# Reshaping an antibody against the Smad7 MH1 domain

A lysine on a loop of the target faces a cluster of acidic side chains on the starting antibody's light chain. Nearby, the heavy chain meets an arginine and a patch of leucine and proline. The target is the MH1 domain of rat Smad7 (mothers against decapentaplegic homolog 7), and the binder is an antibody Fv.

Target: KAVRGAKGHHHPHPPSSGAGAAGGAEADLKALTHSVLKKLKERQLELLLQAVESRGGTRTACLLLPGRLDCRLGPGAPASAQPAQPPSSYSLPLLLCKVFRWPDLRHSSEVKRLCCCESYGKINPELVCCNPHHLSRLCELESP

Starting binder: VH: QITLKESGPTLVKPTQTLTLTCTVSGFSLSTYDVHWIRQPPGKALEWLGVIYYEDEKNYNAAFMSRLTITKDNSKNQVVLTMNNMDPVDTATYYCARDDAWTQELQYWGQGTLVTVSS VL: DIQMTQSPSSLSASVGDRVTITCKASQDISDDLAWYQQKPGKAPKLLIYDADNLHTGVPDRFSGSGYGTDFTFTISSLQPEDIATYFCQQEKGNTATFGQGTKLEIK

Modelled complex:
Amino acid sequence: KAVRGAKGHHHPHPPSSGAGAAGGAEADLKALTHSVLKKLKERQLELLLQAVESRGGTRTACLLLPGRLDCRLGPGAPASAQPAQPPSSYSLPLLLCKVFRWPDLRHSSEVKRLCCCESYGKINPELVCCNPHHLSRLCELESP
Amino acid sequence: QITLKESGPTLVKPTQTLTLTCTVSGFSLSTYDVHWIRQPPGKALEWLGVIYYEDEKNYNAAFMSRLTITKDNSKNQVVLTMNNMDPVDTATYYCARDDAWTQELQYWGQGTLVTVSS
Amino acid sequence: DIQMTQSPSSLSASVGDRVTITCKASQDISDDLAWYQQKPGKAPKLLIYDADNLHTGVPDRFSGSGYGTDFTFTISSLQPEDIATYFCQQEKGNTATFGQGTKLEIK
């Protein structure tokens, strides 16, 4: 249904060469993404679809979900350089940004919220906006 | 503590318009959805509609022509308006808040019985 | 719209009995089903969400199971305070749809 359409809109063939060409990390991410999207109800999927299809060109509503939801990325995460290691789990906003906008996204420090978002400036809110177009990516990834 | 409370008239004459107010506490209408449900005496629950946190609405098709749900976030109030009441609309009316993730109705008001008779 | 068909419509059982109620959806709703208990004159009270998860504070004699279209609600050992009407509700679509209810009485 909408879940399949949403996956296809950002990246028809996401590269598997990122964190692990062997398929472990990619398979875990794919399984995690599928698990999350299956849990979204019809209204939540409608809001997500509006955001994804606009590609940032049309102001779309916040997708508010519980802030305590974390999405675990399995042990297939690469163990290469210590400072570059991706986290073992993603917050839901970060996961959706990774899935629909930036496949190489690793850490929440790489993004910031837009001021138009209900979650802007809030610390650990009960509900957090998961609309991937309510975040922008910082140009340099913590590279001082 | 999360609470919802329905208020309004308990007796309405046929053809009149019903207006019920749901006053909420313990959560923000700018971040949570509120539903209206009714239950005719001795009968099943009937979902009437929802007003979403972003102000969109969705109504049960059977009631859509005479039902309006509005809200005022600053007053913590959700208002149900139902036109052209009929004796078959006699029911207990509830407002309820869903869970943001699973969407089940976790918090219900006590309900208010509305009788429609001449 | 997703229709919910609940059975039986009424049920009488003894304290200590195992009670089973079923609910069938007109289309696949995954595990997006809730069960509610309603005592006379009171608002419904959520018991189970996502088919098999107990809501906070609900005794463990209550349980649910199912996936897709066929769902089951069970009280493992009926207690006198369980006299109520029980409803299922689908949570998948944009409209909430309730089953017709099962009135449970104790012999």
């Amino acid at each position: 249904k909408a879940v399949r359409g949403a996956k296809g809109h950002h990246h028809p063939h996401p590269p598997s060469s990122g964190a692990g060409a062997a398929g472990g990390a990619e398979a875990d991410l794919k399984a995690l993404t599928h698990s999350v999207l299956k849990k979204l109800k019809e209204r939540q999927l409608e809001l997500l679809l509006q955001a994804v299809e606009s590609r940032g060109g049309t102001r779309t509503a916040c997708l508010l979900l519980p802030g305590r939801l974390d999405c675990r990325l399995g042990p297939g995460a690469p163990a290469s350089a210590q400072p570059a290691q991706p986290p073992s789990s993603y917050s839901l906003p970060l996961l959706l940004c990774k899935v629909f906008r930036w496949p190489d996204l690793r850490h929440s420090s790489e993004v910031k919220r837009l001021c138009c978002c209900e979650s802007y400036g809030k610390i650990n809110p009960e509900l957090v906006c998961c609309n991937p177009h309510h975040l922008s990516r910082l140009c340099e990834l913590e590279s001082p | 503590q999360i609470t919802l409370k329905e208020s309004g008239p308990t007796l309405v004459k046929p053809t009149q318009t019903l207006t019920l107010t749901c006053t909420v506490s313990g959560f923000s209408l700018s971040t949570y959805d509120v539903h209206w449900i009714r239950q005719p005496p001795g009968k099943a629950l009937e979902w009437l509609g929802v007003i979403y946190y972003e102000d969109e609405k969705n109504y049960n098709a059977a009631f859509m022509s005479r039902l309006t749900i509005t809200k005022d976030n600053s007053k913590n109030q959700v208002v149900l308006t139902m036109n052209n009441m009929d004796p078959v609309d006699t029911a207990t009316y509830y407002c309820a808040r869903d869970d943001a993730w699973t969407q089940e109705l976790q918090y219900w008001g006590q309900g208010t019985l509305v009788t429609v008779s001449s | 719209d997703i229709q919910m068909t609940q059975s039986p419509s009424s049920l009488s059982a003894s304290v200590g009995d195992r009670v089973t109620i079923t609910c069938k959806a007109s289309q696949d709703i995954s595990d997006d089903l809730a069960w509610y208990q309603q005592k006379p004159g009171k608002a419904p009270k959520l018991l189970i969400y996502d088919a098999d998860n107990l809501h906070t504070g609900v005794p463990d004699r209550f349980s649910g199971s199912g996936y897709g279209t066929d769902f089951t609600f069970t009280i493992s050992s009926l207690q006198p305070e369980d006299i109520a009407t029980y409803f299922c509700q689908q949570e998948k679509g944009n409209t909430a749809t309730f089953g017709q209810g099962t009135k449970l009485e104790i012999k």

All structures and binding effects here are computed, not measured, and may be mistaken. Numbering runs sequentially along each chain. Binder residues are labelled heavy or light, and unlabelled residues belong to the target. Each mutant is compared with the parent sequence, meaning the best design so far.

## Heavy Y53W and E54D

With heavy Y53W and E54D, the predicted association deteriorates sharply. In the parent sequence, heavy Tyr53 hydrogen-bonds to the backbone of Cys62 and Leu64, while heavy Glu54 forms a salt bridge with Arg43. Tryptophan lacks the hydroxyl and aspartate has less reach, so both links may suffer, though the mutant cannot be placed reliably.

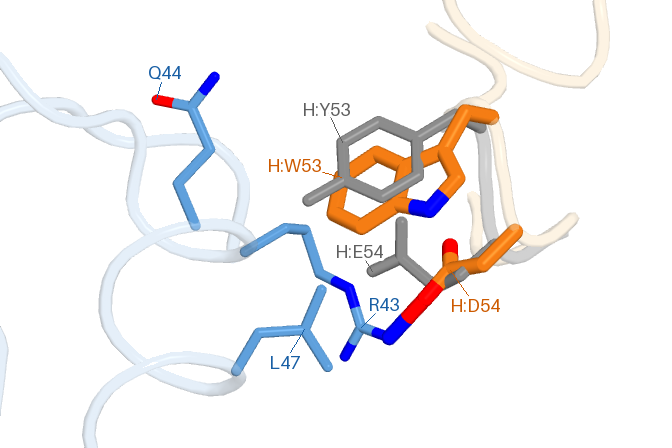
Heavy Y53W and E54D near Arg43, Gln44 and Leu47, with the old binder overlaid on the new pose, old side chains gray, new ones orange and target residues blue. Here and below, any dashes link polar atoms that lie close in one sampled model; the text follows the consensus of the predictions, so the two can differ.

## Heavy W101E and Q103G

If you make heavy W101E and Q103G, predicted binding goes far down. Heavy Trp101 had rested against Lys39, Leu40, Leu65, Pro66 and Leu69, and heavy Gln103 against Lys41. No dependable pose emerges. Removing a large ring while adding a flexible glycine may leave the loop poorly anchored.

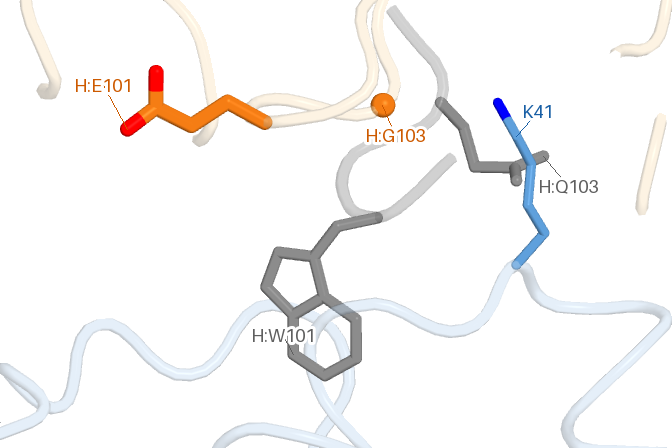
Heavy W101E and Q103G near Lys41, with the old binder overlaid on the new pose.

## Heavy Y32R and T102Y

Relative to the parent sequence, heavy Y32R with T102Y leaves the modelled association about the same. Heavy Arg32 replaces a hydrogen bond to Glu126 with a salt bridge, and heavy Tyr102 reaches Arg4, Gly5 and Arg72. Heavy Trp101 loses Leu40 and Leu69, perhaps cancelling those gains. Ties like this are not carried forward.

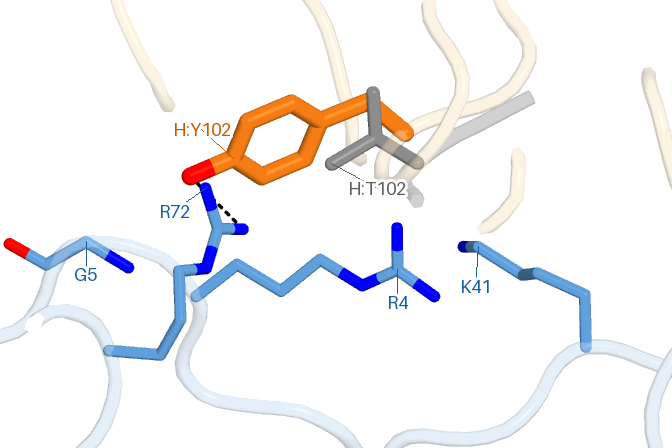
Heavy T102Y with Arg4, Gly5, Lys41 and Arg72.

## Heavy A100F and light D50P

Basically, heavy A100F with light D50P pushes predicted binding downward. Heavy Phe100 touches Gln44, Leu65 and Pro66, but the alanine's backbone hydrogen bond to Gln44 disappears and heavy Trp101 loses part of its footing, suggesting crowding. Light Pro50 also gives up a salt bridge to Lys41.

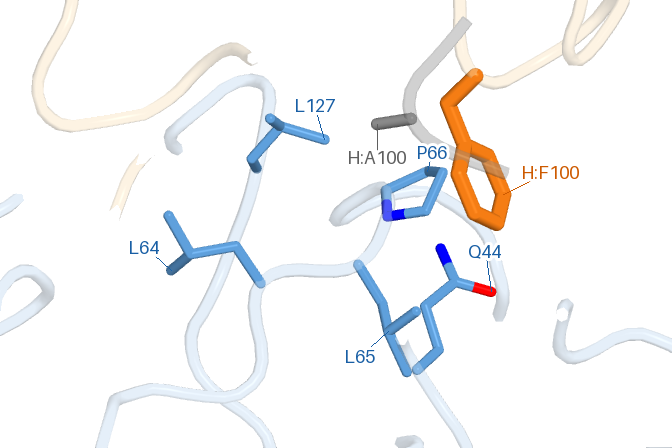
Heavy A100F with Gln44, Leu65, Pro66 and Leu127.

## Heavy Y53F and light D32Y

The mutant with heavy Y53F and light D32Y is expected to bind far less tightly than the parent sequence. Phenylalanine lacks the hydroxyl suited to the backbone of Cys62 and Leu64, and light Tyr32 lacks the charge that paired with Lys41. With no trustworthy pose, either loss could be responsible.

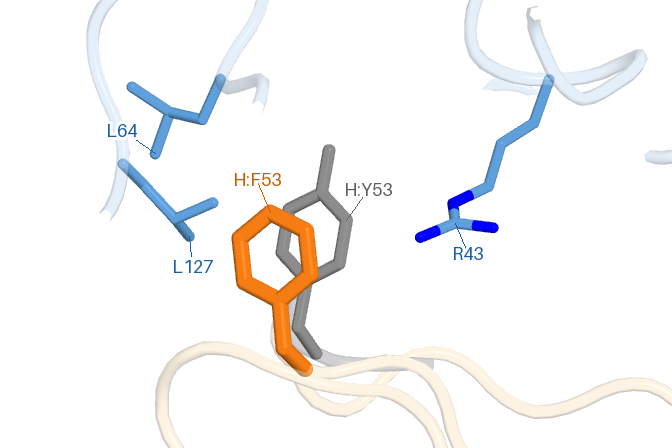
Heavy Y53F near Arg43, Leu64 and Leu127, with the old binder overlaid on the new pose.

## Heavy S30I and W101F

With heavy S30I and W101F, the computed association seems to hold. Heavy Phe101 covers much of the tryptophan's hydrophobic patch and adds a backbone hydrogen bond to Gln44, while heavy Ile30 leans on Glu118. A smaller ring appears adequate, but the parent sequence stays.

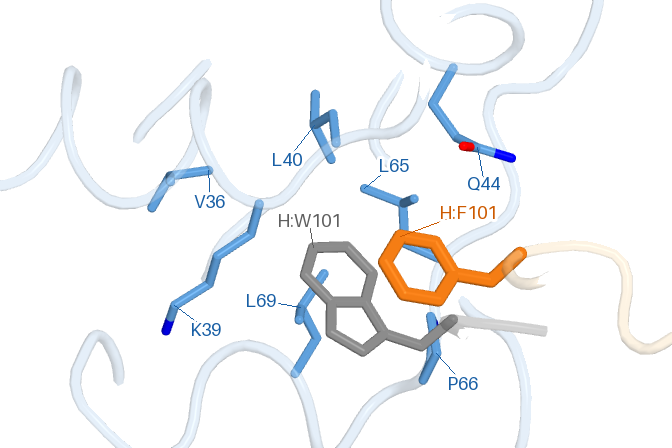
Heavy W101F with Leu40, Gln44, Leu65, Pro66 and Leu69.

## Heavy Y52W and light S30D

If you make heavy Y52W and light S30D, predicted binding goes up, and both substitutions join the parent sequence. Heavy Trp52 lies against Arg43 as the tyrosine did, and its broader ring may suit arginine's flat, charged end better. Heavy Glu54 also gains Leu47. Light Asp30 finds no stable partner, though its charge could complement this lysine-rich surface.

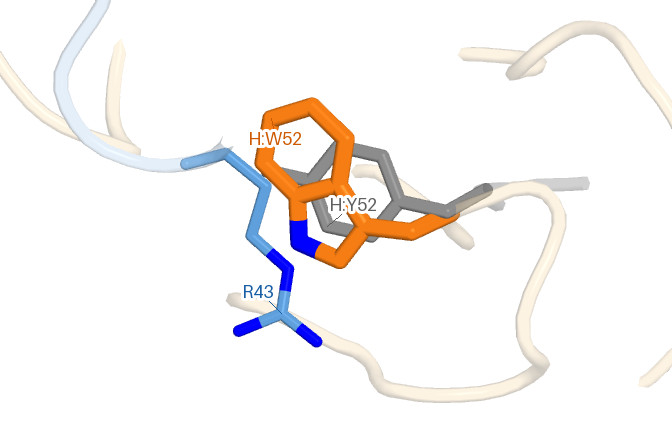
Heavy Y52W beside Arg43.

## Heavy S30T and T102S

Relative to the parent sequence, heavy S30T with T102S hardly alters the predicted association, and neither is kept. Both swaps preserve a hydroxyl: heavy Thr30 retains the serine's hydrogen bond to Glu118, and heavy Ser102 still only grazes Lys41.

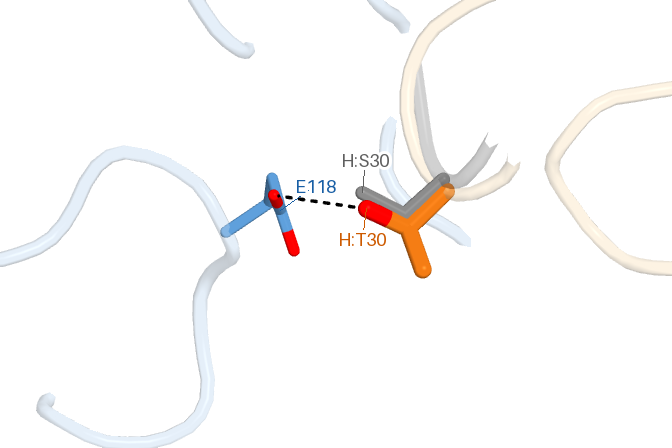
Heavy S30T beside Glu118.

## Heavy W101I and light D52T

Heavy W101I with light D52T basically leaves predicted binding where it is. Heavy Ile101 merely brushes Pro66, abandoning most of the tryptophan's patch, and light position 52 stays off the interface. The pose shifts, letting heavy Gln103 bond to Gln44 and heavy Glu104 pair with Lys41, which may compensate. The parent sequence stays.

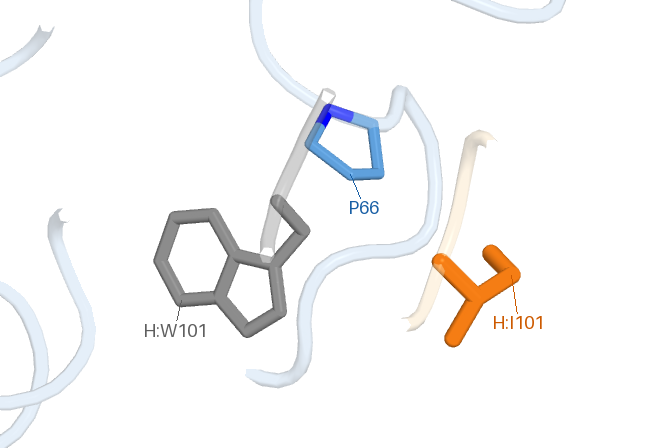
Heavy W101I near Pro66, with the old binder overlaid on the new pose.

## Heavy E54N and light D30S

The mutant with heavy E54N and light D30S is predicted to bind about as well as the parent sequence, which is retained. Heavy Asn54 holds Arg43 by a hydrogen bond while heavy Glu56 takes over the salt bridge. Undoing light Asp30 shows no evident cost, hinting that heavy Trp52 drove the earlier gain, although neither is tested alone.

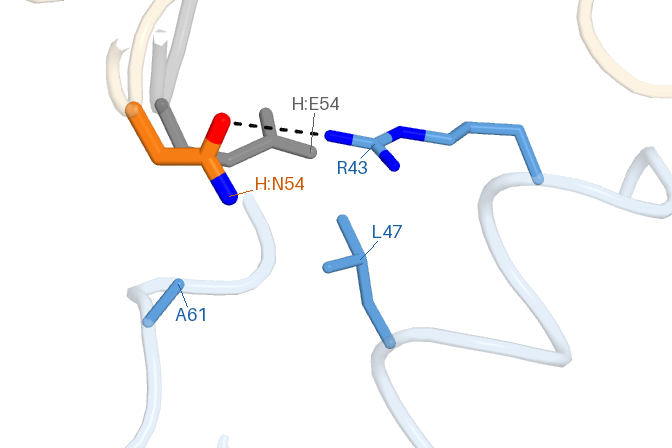
Heavy E54N with Arg43, Leu47 and Ala61.

## Heavy W52D and Y53V

With heavy W52D and Y53V, the modelled association deteriorates severely. Heavy Asp52 loses touch with Arg43 despite its complementary charge. Heavy Val53 meets that arginine instead, giving up the hydrogen bonds to Cys62 and Leu64. The binder shifts and heavy Thr31 leaves Leu64 and Glu118, suggesting that the aromatic pair helps seat this whole side.

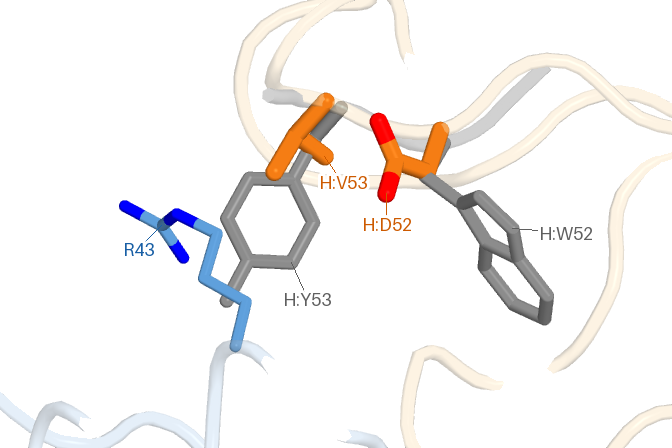
Heavy W52D and Y53V near Arg43, with the old binder overlaid on the new pose.

## Heavy T31F and light N94H

If you make heavy T31F and light N94H, predicted binding stays put, as does the parent sequence. Heavy Phe31 keeps Leu64 and Glu118 and extends to Lys122, Asn124 and Leu127. Light His94 preserves the hydrogen bond to Glu46 but drops those to Glu42 and Arg43, possibly offsetting the extra surface.

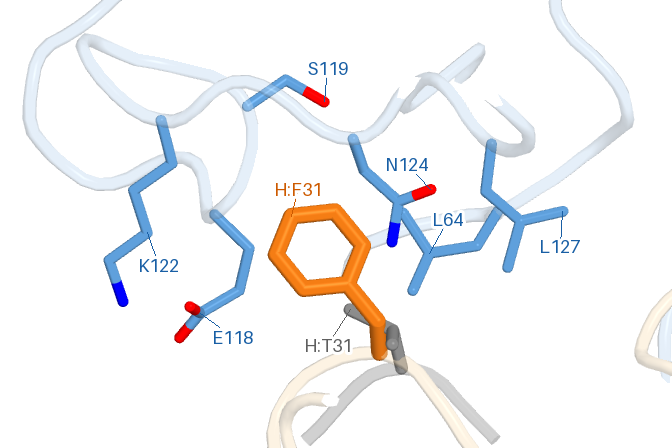
Heavy T31F with Leu64, Glu118, Lys122, Asn124 and Leu127.

## Heavy E56W and light D31Y

Relative to the parent sequence, heavy E56W with light D31Y weakens the computed association. Heavy position 56 trades Arg43 for Leu47 and Gln50, while light Tyr31 makes no lasting contact. Removing an acid beside the arginine may hurt, as may heavy Gln103 slipping off Lys41.

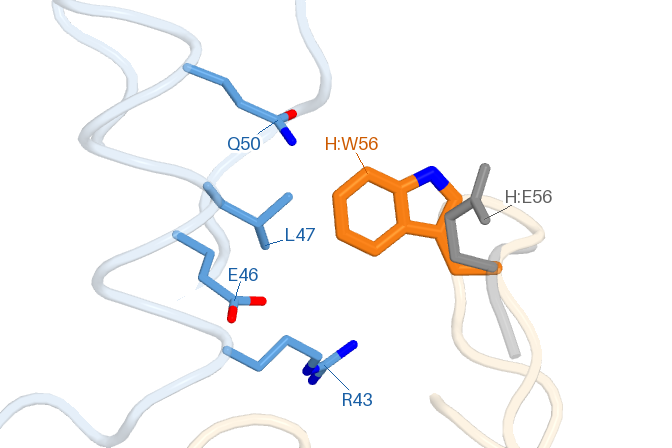
Heavy E56W with Arg43, Glu46, Leu47 and Gln50.

## Heavy Y32R and Q103D

Basically, heavy Y32R with Q103D drives predicted binding down. Heavy Arg32 again pairs with Glu126, and heavy Asp103 stays against Lys41, but heavy Trp101 loses Leu65. Since heavy Y32R was tolerated in another pairing, suspicion falls on the shorter aspartate, though the contacts offer no clear explanation.

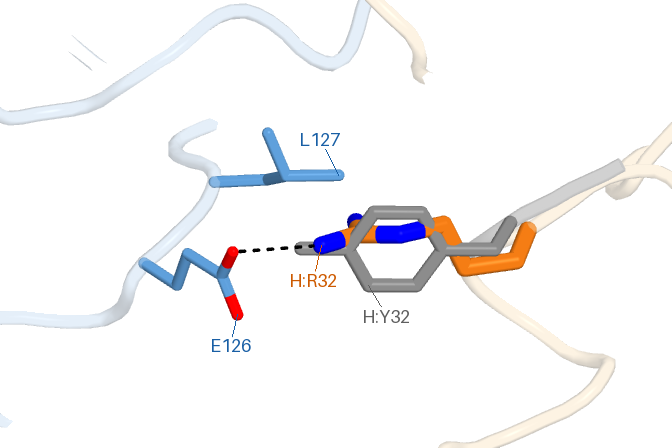
Heavy Y32R with Glu126 and Leu127.

## Heavy S30T and light N53K

The mutant with heavy S30T and light N53K is expected to bind about as tightly as the parent sequence. The hydrogen bond from heavy position 30 to Glu118 survives, and light position 53 has no consistent partner before or after. Neither substitution is adopted.

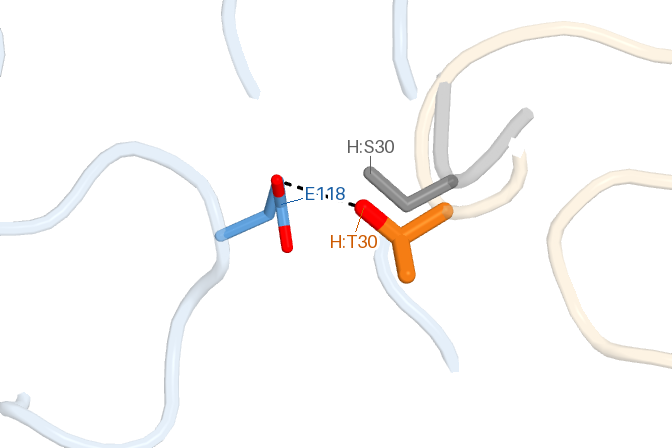
Heavy S30T next to Glu118.

## Light E91D and G93H

With light E91D and G93H, the predicted association seems to improve slightly, and both are carried forward. The pose shifts. Light Asp91 just reaches Lys41, which the glutamate no longer held in the parent sequence. Light His93 skims Glu42, as the glycine did, and also His10. Such faint contacts do not readily explain the gain.

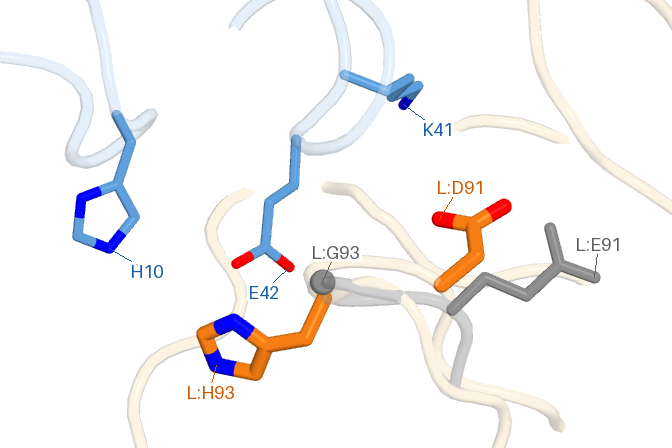
Light E91D and G93H with His10, Lys41 and Glu42.

## Heavy W101F and light D91Q

If you make heavy W101F and light D91Q, computed binding stays level, and the pair is set aside. In a shifted pose, heavy Phe101 keeps Leu40 and Pro66 while exchanging Lys39 and Leu69 for Leu65 and Arg72, apparently an even trade. Light position 91 remains at the fringe of Lys41.

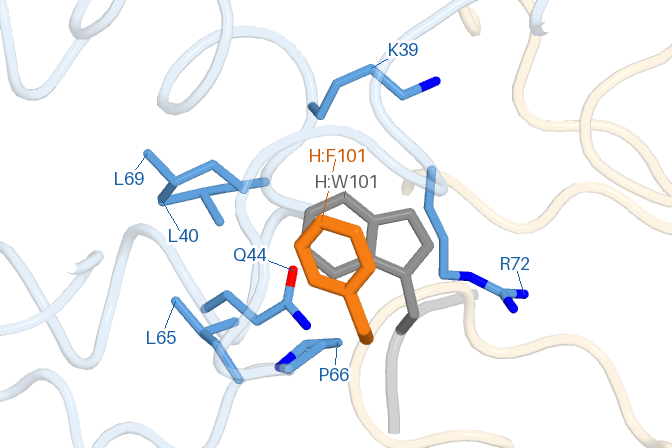
Heavy W101F with Leu40, Gln44, Leu65, Pro66 and Arg72.

## Heavy S30T and W101E

Relative to the parent sequence, heavy S30T with W101E strengthens the predicted association, and both are kept. Heavy Glu101 leaves the tryptophan's patch for a salt bridge with Arg68. As the binder shifts, heavy Gln103 gains Pro66, light Lys92 bonds to the Leu40 backbone, and heavy position 30 loses its hydrogen bond to Glu118.

Earlier pairs containing heavy S30T were neutral, so the glutamate is the likelier contributor. Its previous poor showing came alongside heavy Q103G in a different parent sequence, suggesting that its value depends on its surroundings.

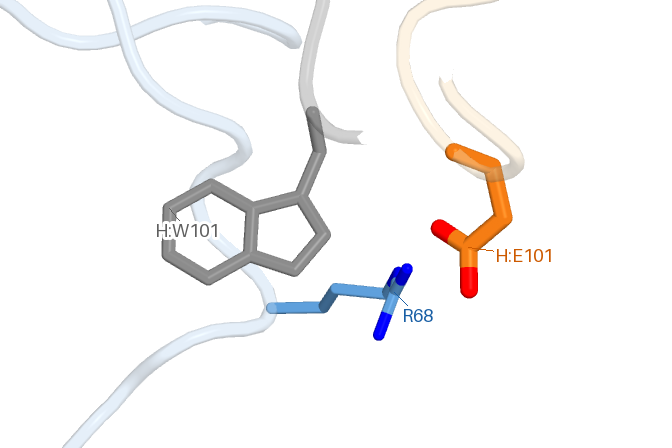
Heavy W101E beside Arg68, with the old binder overlaid on the new pose.

## Heavy Q103N and E104T

The mutant with heavy Q103N and E104T is predicted to bind less tightly than the parent sequence. The shorter heavy Asn103 keeps Lys41 but loses Pro66, and heavy Thr104 removes an acid from that lysine's edge. Heavy Glu101 also sits less snugly against Arg68, so the cost may be spread across the loop.

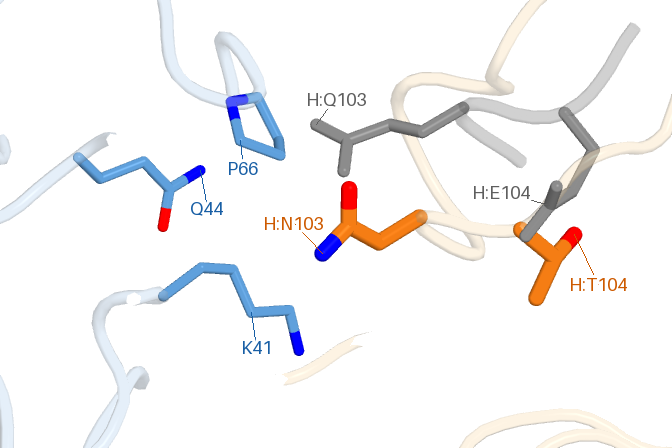
Heavy Q103N and E104T with Lys41, Gln44 and Pro66.

## What this target wants from a binder

The best design combines heavy S30T, Y52W and W101E with light S30D, E91D and G93H. It is predicted to bind far better than the start, with a confidently modelled interface.

Final binder: VH: QITLKESGPTLVKPTQTLTLTCTVSGFSLTTYDVHWIRQPPGKALEWLGVIWYEDEKNYNAAFMSRLTITKDNSKNQVVLTMNNMDPVDTATYYCARDDAETQELQYWGQGTLVTVSS VL: DIQMTQSPSSLSASVGDRVTITCKASQDIDDDLAWYQQKPGKAPKLLIYDADNLHTGVPDRFSGSGYGTDFTFTISSLQPEDIATYFCQQDKHNTATFGQGTKLEIK

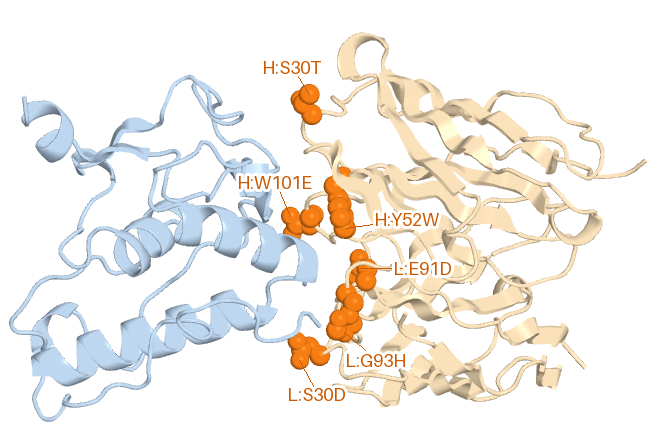
The whole final complex, with the target pale blue, the binder pale orange and side chains that differ from the start as orange spheres.

The predictions favor an aromatic pair on the heavy chain: heavy Trp52 against Arg43, and heavy Tyr53 bonding to the backbone of Cys62 and Leu64. Nearby, heavy Thr31 and heavy Tyr32 cover Leu64, Glu118, Glu126 and Leu127, and appear more open to substitution.

They also favor acids facing the target's positive charges. In the final model, light Asp30 pairs with Lys38, light Asp91 with Lys41, heavy Glu54 with Arg43 and heavy Glu101 with Arg68, although heavy position 101 also accommodates hydrophobic side chains. Heavy Gln103 spans Lys41 and Pro66, while light Lys92 and light Asn94 supply hydrogen bonds along the stretch from Lys38 to Glu46.

Because substitutions come in pairs, individual blame is uncertain. Still, every mutant that replaces heavy Tyr53 or shortens heavy Gln103 fares worse, as do those adding bulky rings at heavy positions 56 or 100, or removing the acids at light positions 32 or 50. The predictions favor avoiding those changes and placing complementary charges around an intact aromatic pair.